# A nanobody against a DUF1902 protein, substitution by substitution

A phenylalanine on a helix, with leucines and a histidine around it, is the landmark of this site on the DUF1902 domain-containing protein from Caulobacteraceae. Acidic side chains lie further along the helix, and beside it runs a strand with backbone available for hydrogen bonding. The binder is a 122-residue nanobody. All structures and binding effects described here are computed predictions, and none has been measured.

Target sequence: MARTFYVKAIWAPEAEVWCSESDIPGLVLQSETLEEFEDLIRHFAPDLLASNLNIHEAVTIRFDASRQLDVAAA

Starting nanobody: QVQLVESGGGLVQAGGSLRLSCAASGRTDSIDYVGWFRQAPGKERDIVAAISGKSRAAYYADSVKGRFTISRDNAKNTVYLQMNSLKPEDTAVYYCNAERYDDSTGETLYSWGQGTQVTVSS

Structure prediction before any mutation:
């Protein structure tokens, strides 16, 4: 049975990057696009799962993204 | 082959700042990630931060989040680690590492620099 973890990309408008929030210990990511953000997850999450949680099998990651938009008046 | 040379280490008081540099030469066009690692006496070598070879996509260790920033100057083939709000526990030898994929063998290859000492006094 695959374990499920959570990663959220939160847009930081000041820095113009997506920043991570996750229940995977130590997963601190930044990227300009969500495509790059997913690449970072795939590259770094396996090592953190192994080193911090002793998980060496495939997992499922629920990935959400969140951003606030200010919309001008008509 | 990729050759890496670190510089910028030194002695600094707690709360201070340093900027480390990692100058790369050789086959730098195939680098997937450049990372900074550190090793304190009696401890294992731990990843500090990493940056993509092609974008600003980056990873940070929890212990340095909000204090350290990794960046790259493509014109100089140099990766920087800006270290702010330094603490005594940041004391270590800092190593630069380049990760690249070798198409001919299908393996990931790593190159390491010589290391630069960072000492943070209380």
């Amino acid at each position: 049975m695959a374990r499920t973890f959570y990663v959220k990309a939160i847009w930081a408008p000041e820095a113009e990057v997506w920043c991570s929030e996750s229940d995977i210990p130590g997963l601190v990511l930044q990227s300009e696009t969500l495509e790059e953000f997913e690449d970072l997850i795939r590259h770094f999450a396996p090592d953190l799962l192994a080193s911090n949680l002793n998980i060496h099998e495939a997992v499922t990651i629920r990935f959400d993204a969140s951003r606030q938009l200010d919309v001008a008046a008509a | 082959q990729v050759q890496l040379v670190e510089s910028g280490g030194g002695l600094v008081q707690a709360g201070g700042s340093l900027r480390l540099s990692c100058a790369a030469s050789g086959r730098t066009d195939s680098i997937d990630y450049v990372g900074w690692f550190r090793q304190a006496p009696g401890k294992e070598r731990d990843i500090v931060a990493a940056i993509s070879g092609k974008s600003r996509a980056a990873y940070y260790a929890d212990s340095v989040k909000g204090r350290f920033t990794i960046s790259r100057d493509n014109a100089k083939n140099t990766v920087y680690l800006q270290m702010n709000s330094l603490k005594p526990e940041d004391t270590a030898v800092y190593y630069c590492n380049a990760e690249r994929y070798d198409d001919s063998t299908g393996e990931t290859l790593y190159s390491w620099g010589q290391g630069t000492q960072v000492t943070v006094s209380s």

Numbering is sequential along each chain, not by an antibody scheme. In the starting model, the nanobody's CDR2 and adjoining framework pair with the target strand at Val28 and Gln30, while side chains from all three CDRs meet the helix bearing that phenylalanine, Phe44. Each round starts from the best design so far, which we call the baseline.

## Round 1: E99S

Glu99, in the nanobody's CDR3, hydrogen-bonds to target His43, and E99S shortens it to serine. The variant is predicted to bind worse, so the baseline stands. The model gives no reliable placement for it, but serine is probably too short to reach the histidine as the carboxylate does.

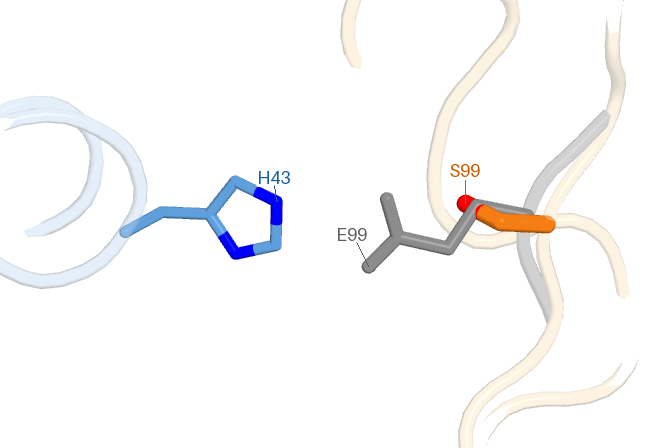
E99S beside target His43, with the variant laid onto the earlier design's pose and the old side chain in gray, the new one in orange and the target in blue. Here and below, any dashes link polar atoms that lie close in one sampled model; some don't hold up in repeat predictions, and the text doesn't count them.

## Round 2: R56L

R56L puts leucine in place of a CDR2 arginine that lies against target Glu32 and forms a salt bridge with it. Predicted affinity decreases, and Arg56 stays. The pose is uncertain, though the chemistry suggests a reason: leucine offers the glutamate neither a countercharge nor a hydrogen bond.

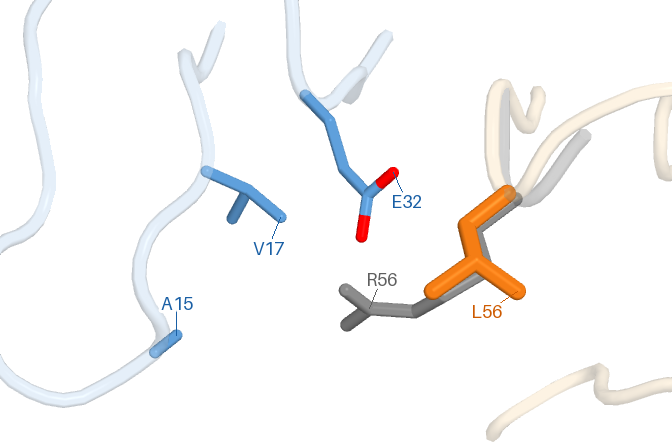
R56L with target Ala15, Val17 and Glu32.

## Round 3: Y59I

Tyr59 of CDR2 rests on the hydrophobic patch formed by target Leu29, Phe44 and Leu48. With Y59I, the nanobody is far less likely to bind, by the model, and the substitution is dropped. No dependable complex emerges. Isoleucine is hydrophobic, but its short, branched shape presumably cannot span strand and helix as a flat ring can.

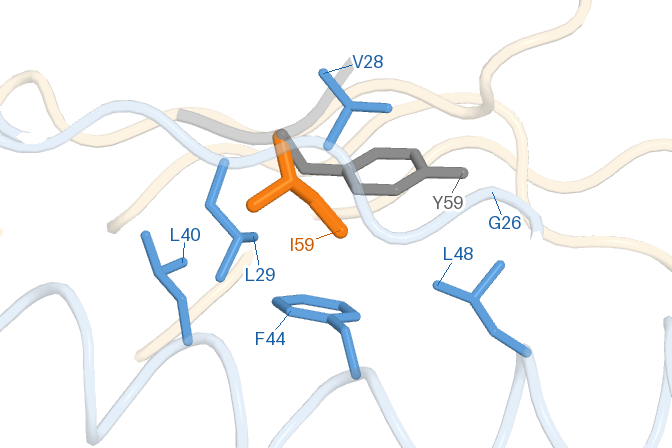
Y59I among target residues including Leu29, Phe44 and Leu48.

## Round 4: R56L and A58M

Here R56L, which removes the salt bridge to target Glu32, is paired with A58M, at a CDR2 alanine whose backbone hydrogen-bonds to that of target Gln30. The result is a much poorer predicted binder and is set aside. Its contacts cannot be read with confidence. Since R56L alone costs less, methionine seems to add a penalty, perhaps by disturbing the strand pairing.

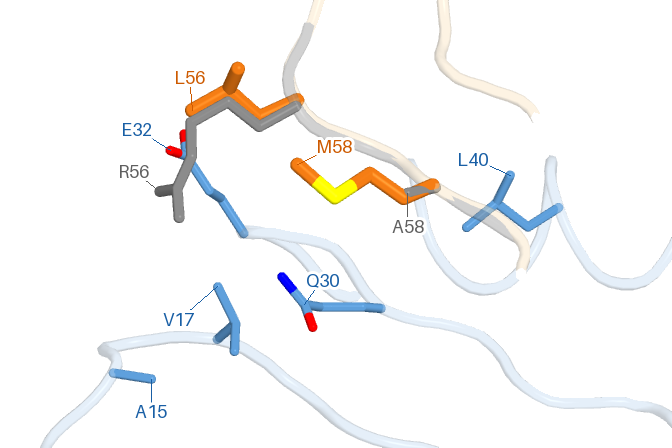
R56L and A58M with target residues including Gln30, Glu32 and Leu40.

## Round 5: Y33L and S55A

Y33L replaces a CDR1 tyrosine that touches target Leu40, His43 and Phe44, while S55A replaces a CDR2 serine that hydrogen-bonds to target Glu36. Together they are expected to reduce affinity sharply, and neither is kept. The model cannot settle on a pose. Losing the ring, the hydroxyl or both could loosen the hold on the helix, and this round cannot separate them.

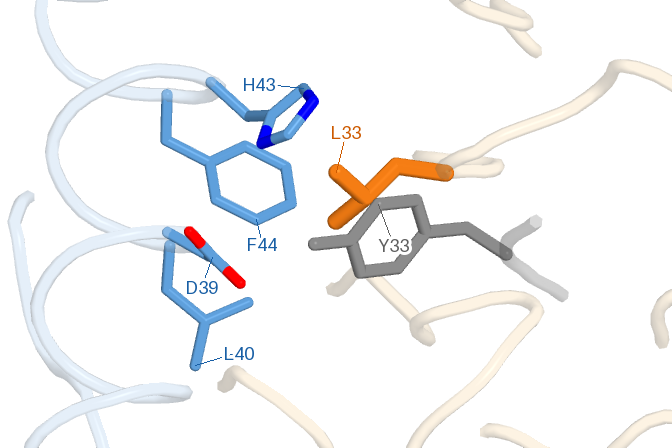
Y33L with target Asp39, Leu40, His43 and Phe44.

## Round 6: A58F

A58F changes only the nanobody alanine that pairs, backbone to backbone, with target Gln30. Predicted affinity decreases steeply, leaving the baseline as it is. There is no trustworthy pose to inspect. Phenylalanine can make the same main-chain hydrogen bond in principle, so the likelier difficulty is fitting its bulk beside the paired strands.

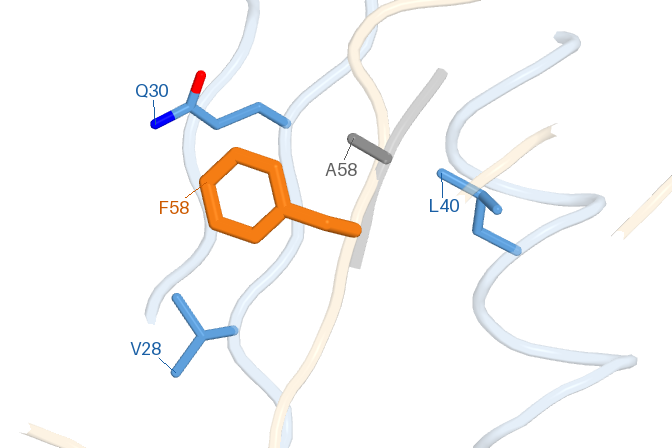
A58F with target Val28, Gln30 and Leu40.

## Round 7: Y59R

Y59R exchanges the nanobody ring lying on target Leu29, Phe44 and Leu48 for arginine. This variant is predicted to bind far worse and is not carried forward. Its placement is unresolved, but a charge on that patch would probably have to shed water with no acidic partner to compensate.

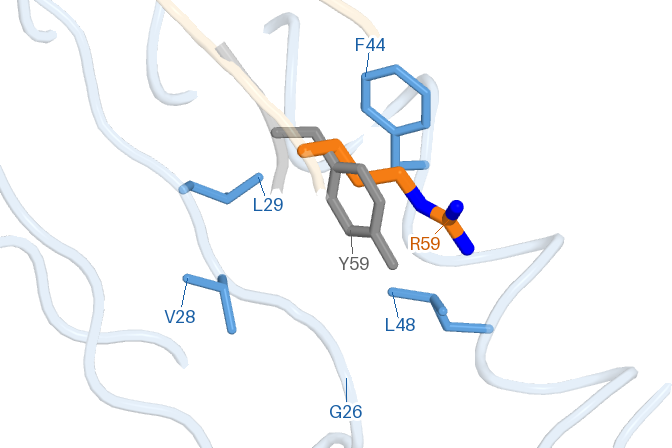
Y59R with target Gly26, Val28, Leu29, Phe44 and Leu48.

## Round 8: S52M

Ser52 in CDR2 makes no consistent contact with the target, and S52M lengthens it to methionine. Predicted affinity increases greatly, and this design becomes the baseline.

Met52 lies against target Glu36, Asp39 and Leu40. Nearby, nanobody Ala57 gains contact with target Glu36, while nanobody Tyr33 loses its contact with target Leu40. The likely gain is from filling space that serine leaves empty. Even acidic residues have nonpolar methylene groups, and a flexible methionine can fit along these while reaching the leucine.

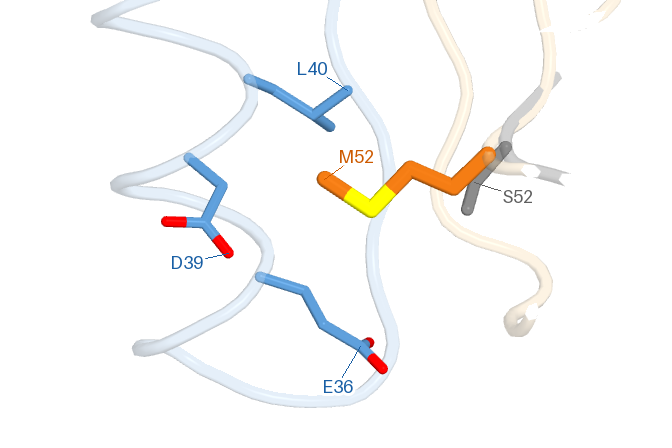
S52M with target Glu36, Asp39 and Leu40.

## Round 9: M52W

M52W puts tryptophan where the new methionine meets target Glu36, Asp39 and Leu40. By the model, the nanobody is now much less likely to bind, so Met52 remains. No convincing pose is found. A broad, rigid indole probably cannot follow the contour that a slender chain fits.

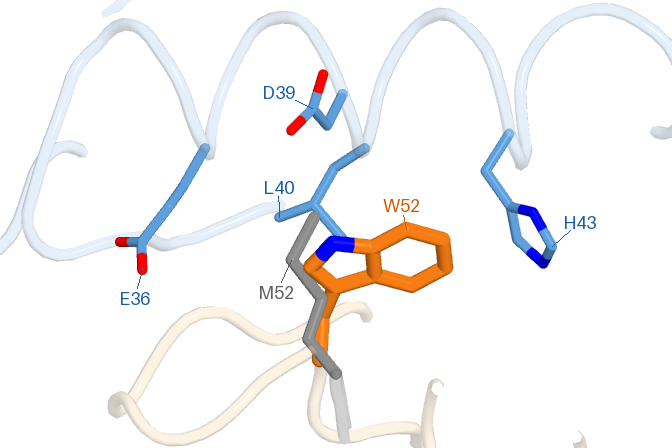
M52W with target Glu36, Asp39, Leu40 and His43.

## Round 10: Y59F and T105V

In the current baseline, nanobody Tyr59 touches target Leu29 and Phe44, and Thr105 in CDR3 has no persistent target contact. Y59F and T105V take a hydroxyl away from each. The double variant is a better predicted binder, and both substitutions join Met52 in the baseline.

Phe59 keeps the tyrosine's contacts and also reaches target Leu48, as Tyr59 does in the starting design. Val105 still does not engage the target. A wholly nonpolar ring plausibly suits this patch better, but neither substitution is tested alone, so the credit belongs to the pair.

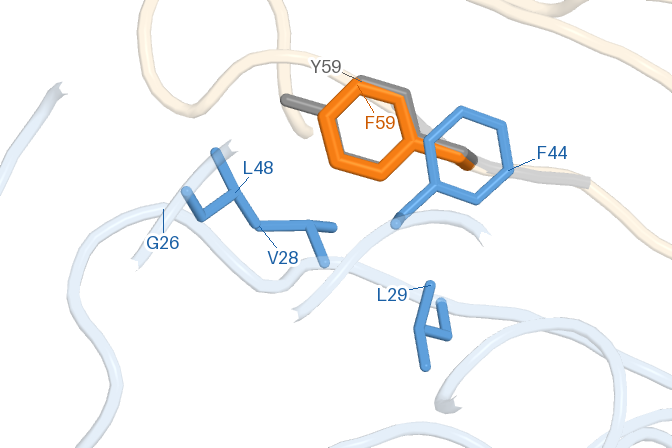
Y59F with target Gly26, Val28, Leu29, Phe44 and Leu48.

## Round 11: A57Q

Ala57 of CDR2 sits against target Ser31, Glu36 and Leu40, and A57Q gives it a longer, polar side chain. The substitution is expected to reduce affinity greatly and is discarded. The nanobody takes a different pose, in which Gln57 only grazes Glu36. The space between strand and helix appears to have room for little more than a methyl group.

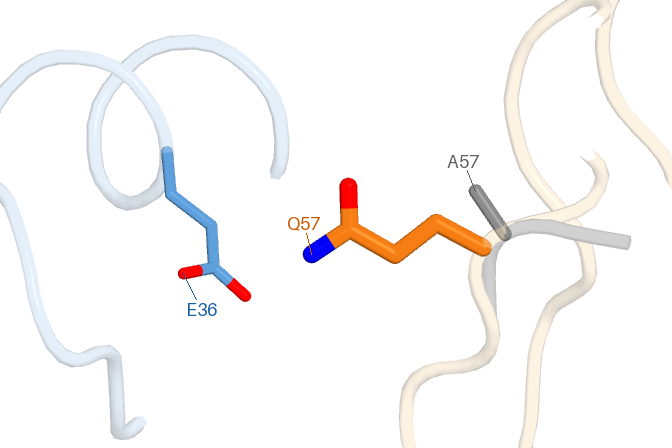
A57Q near target Glu36, with the old binder laid onto the new pose.

## Round 12: A50G

A50G removes the methyl group with which CDR2 Ala50 touches target Phe44. The variant is a far poorer predicted binder, and alanine is retained. With no well-defined complex, the reason is an inference: glycine may leave a gap against the ring, make the nanobody's backbone more flexible, or both.

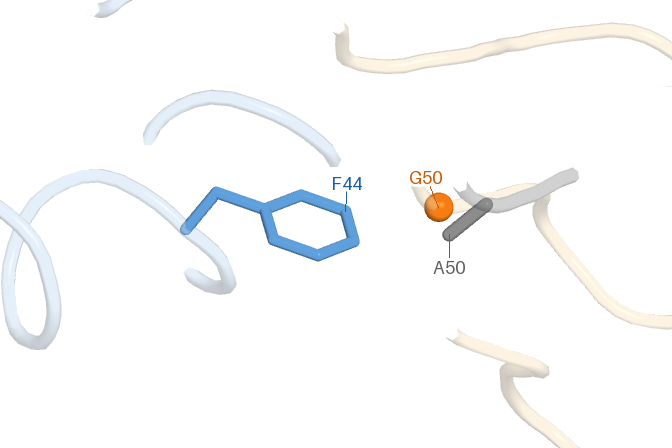
A50G beside target Phe44.

## Round 13: A58D

A58D introduces aspartate where the nanobody's main chain hydrogen-bonds to that of target Gln30. Predicted affinity decreases markedly, so the baseline is unchanged. The modelled pose shifts, and Asp58 has no stable contact with the target. A larger, charged side chain may be hard to accommodate where the strands meet.

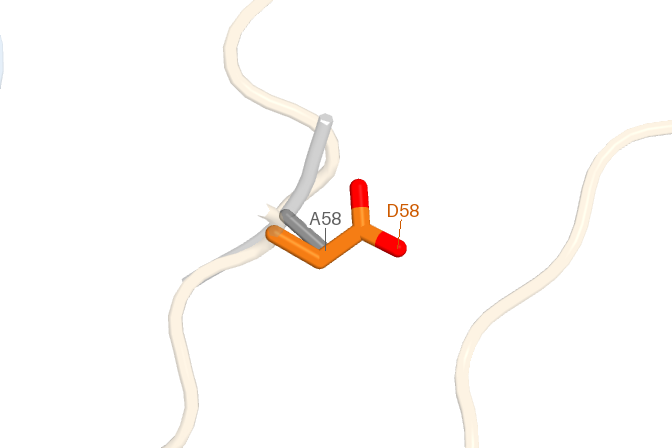
A58D with the old binder laid onto the new pose and no target residue near enough to be drawn.

## Round 14: A58P and F59Y

A58P places proline at the nanobody's backbone link to target Gln30, and F59Y restores the hydroxyl to the ring on target Leu29, Phe44 and Leu48. The combination is predicted to bind much worse and is not kept.

In an altered pose, Pro58 makes no lasting contact, while Tyr59 hydrogen-bonds to the Gln30 backbone and leans on target Leu40 and Phe44. Proline is the natural suspect, since it lacks an amide hydrogen and suits strand pairing poorly. Still, it is not tested alone, and the tyrosine may share the cost.

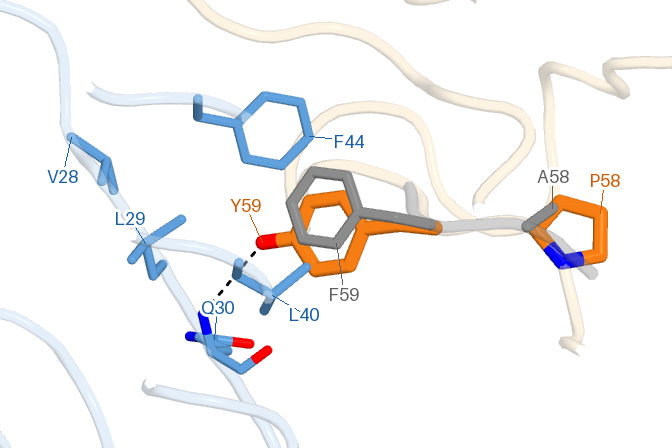
F59Y and A58P with target Val28, Leu29, Gln30, Leu40 and Phe44, the old binder laid onto the new pose.

## Round 15: A50M

A50M extends the nanobody alanine next to target Phe44 into a methionine. Predicted affinity is essentially unchanged, and the baseline keeps Ala50. Met50 touches the same phenylalanine and finds no new partner. Taken with the glycine result, this suggests that a methyl group suffices here and extra length is merely tolerated.

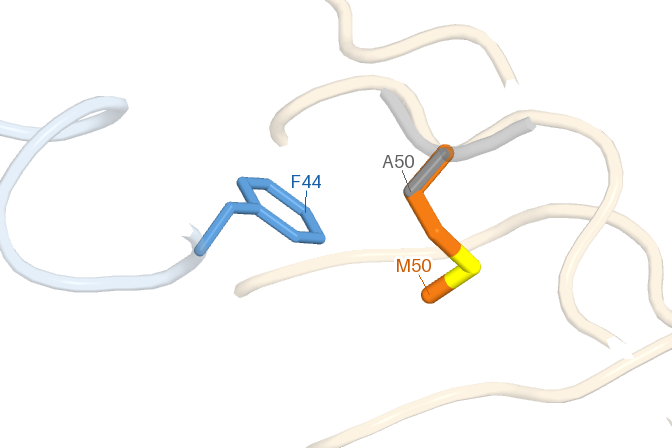
A50M beside target Phe44.

## Round 16: M52K and A58T

M52K replaces the nanobody methionine lying on target Glu36, Asp39 and Leu40, and A58T replaces the alanine paired with target Gln30. The model makes this variant far less likely to bind, and the baseline holds.

Lys52 forms a salt bridge with Asp39 but lacks the methionine's packing, and nanobody Ala57 loses touch with Glu36. Thr58 preserves the backbone hydrogen bond. The ion pair may be a poor trade for nonpolar contact, or the branched threonine may fit badly, and the two effects cannot be told apart here.

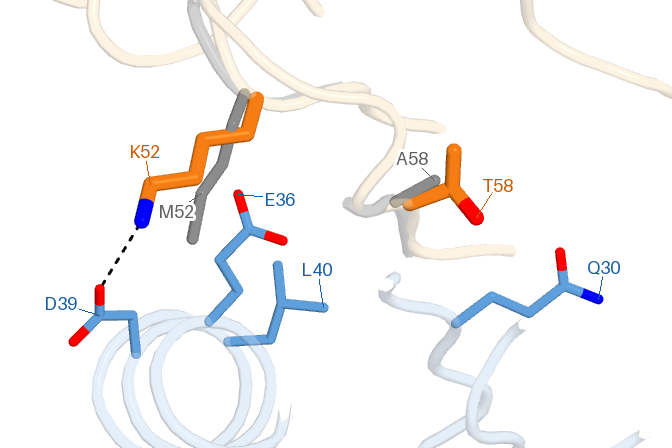
A58T and M52K with target Gln30, Glu36, Asp39 and Leu40.

## The resulting design

The best design is the baseline from round 10, carrying S52M, Y59F and T105V. It is predicted to bind far better than the starting nanobody, and its interface is modelled with confidence.

Final nanobody: QVQLVESGGGLVQAGGSLRLSCAASGRTDSIDYVGWFRQAPGKERDIVAAIMGKSRAAFYADSVKGRFTISRDNAKNTVYLQMNSLKPEDTAVYYCNAERYDDSVGETLYSWGQGTQVTVSS

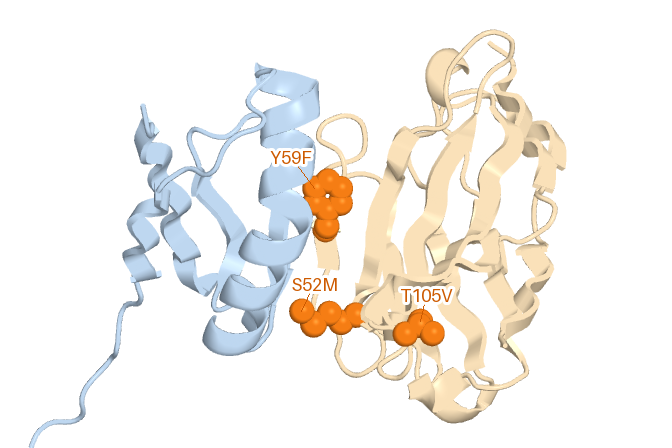
The whole final complex, with the target in pale blue, the nanobody in pale orange and the side chains from S52M, Y59F and T105V as orange spheres.

## What this target wants from a binder

The predictions favor a binder that pairs with the target's strand and covers the neighboring helix with closely fitted nonpolar side chains. Nanobody Ala58 and Tyr60 supply the backbone hydrogen bonds to target Gln30 and Val28, and nanobody Tyr60 and Lys65 both rest against that valine. Alanine is favored at binder positions 57 and 58, where every variant with a replacement, alone or in combination, is a much poorer predicted binder.

Toward the helix, the model prefers an aromatic ring at binder position 59 for target Leu29, Phe44 and Leu48, with phenylalanine in the best design. Position 52 does best with a flexible, nonpolar methionine along target Glu36, Asp39 and Leu40, and position 50 appears to need at least a methyl group against Phe44. Val105 comes with the best design but has no evident role at the interface.

Around this core, the predictions favor keeping nanobody Arg56 for target Glu32 and nanobody Glu99 for target His43. The nanobody's Tyr33 and Ser55 also look worth preserving, though they are tested only together. The changes to avoid, by the model, are stripping away those polar partners, enlarging 57 or 58, giving up the ring at 59, putting glycine at 50, and putting tryptophan, or possibly lysine, at 52.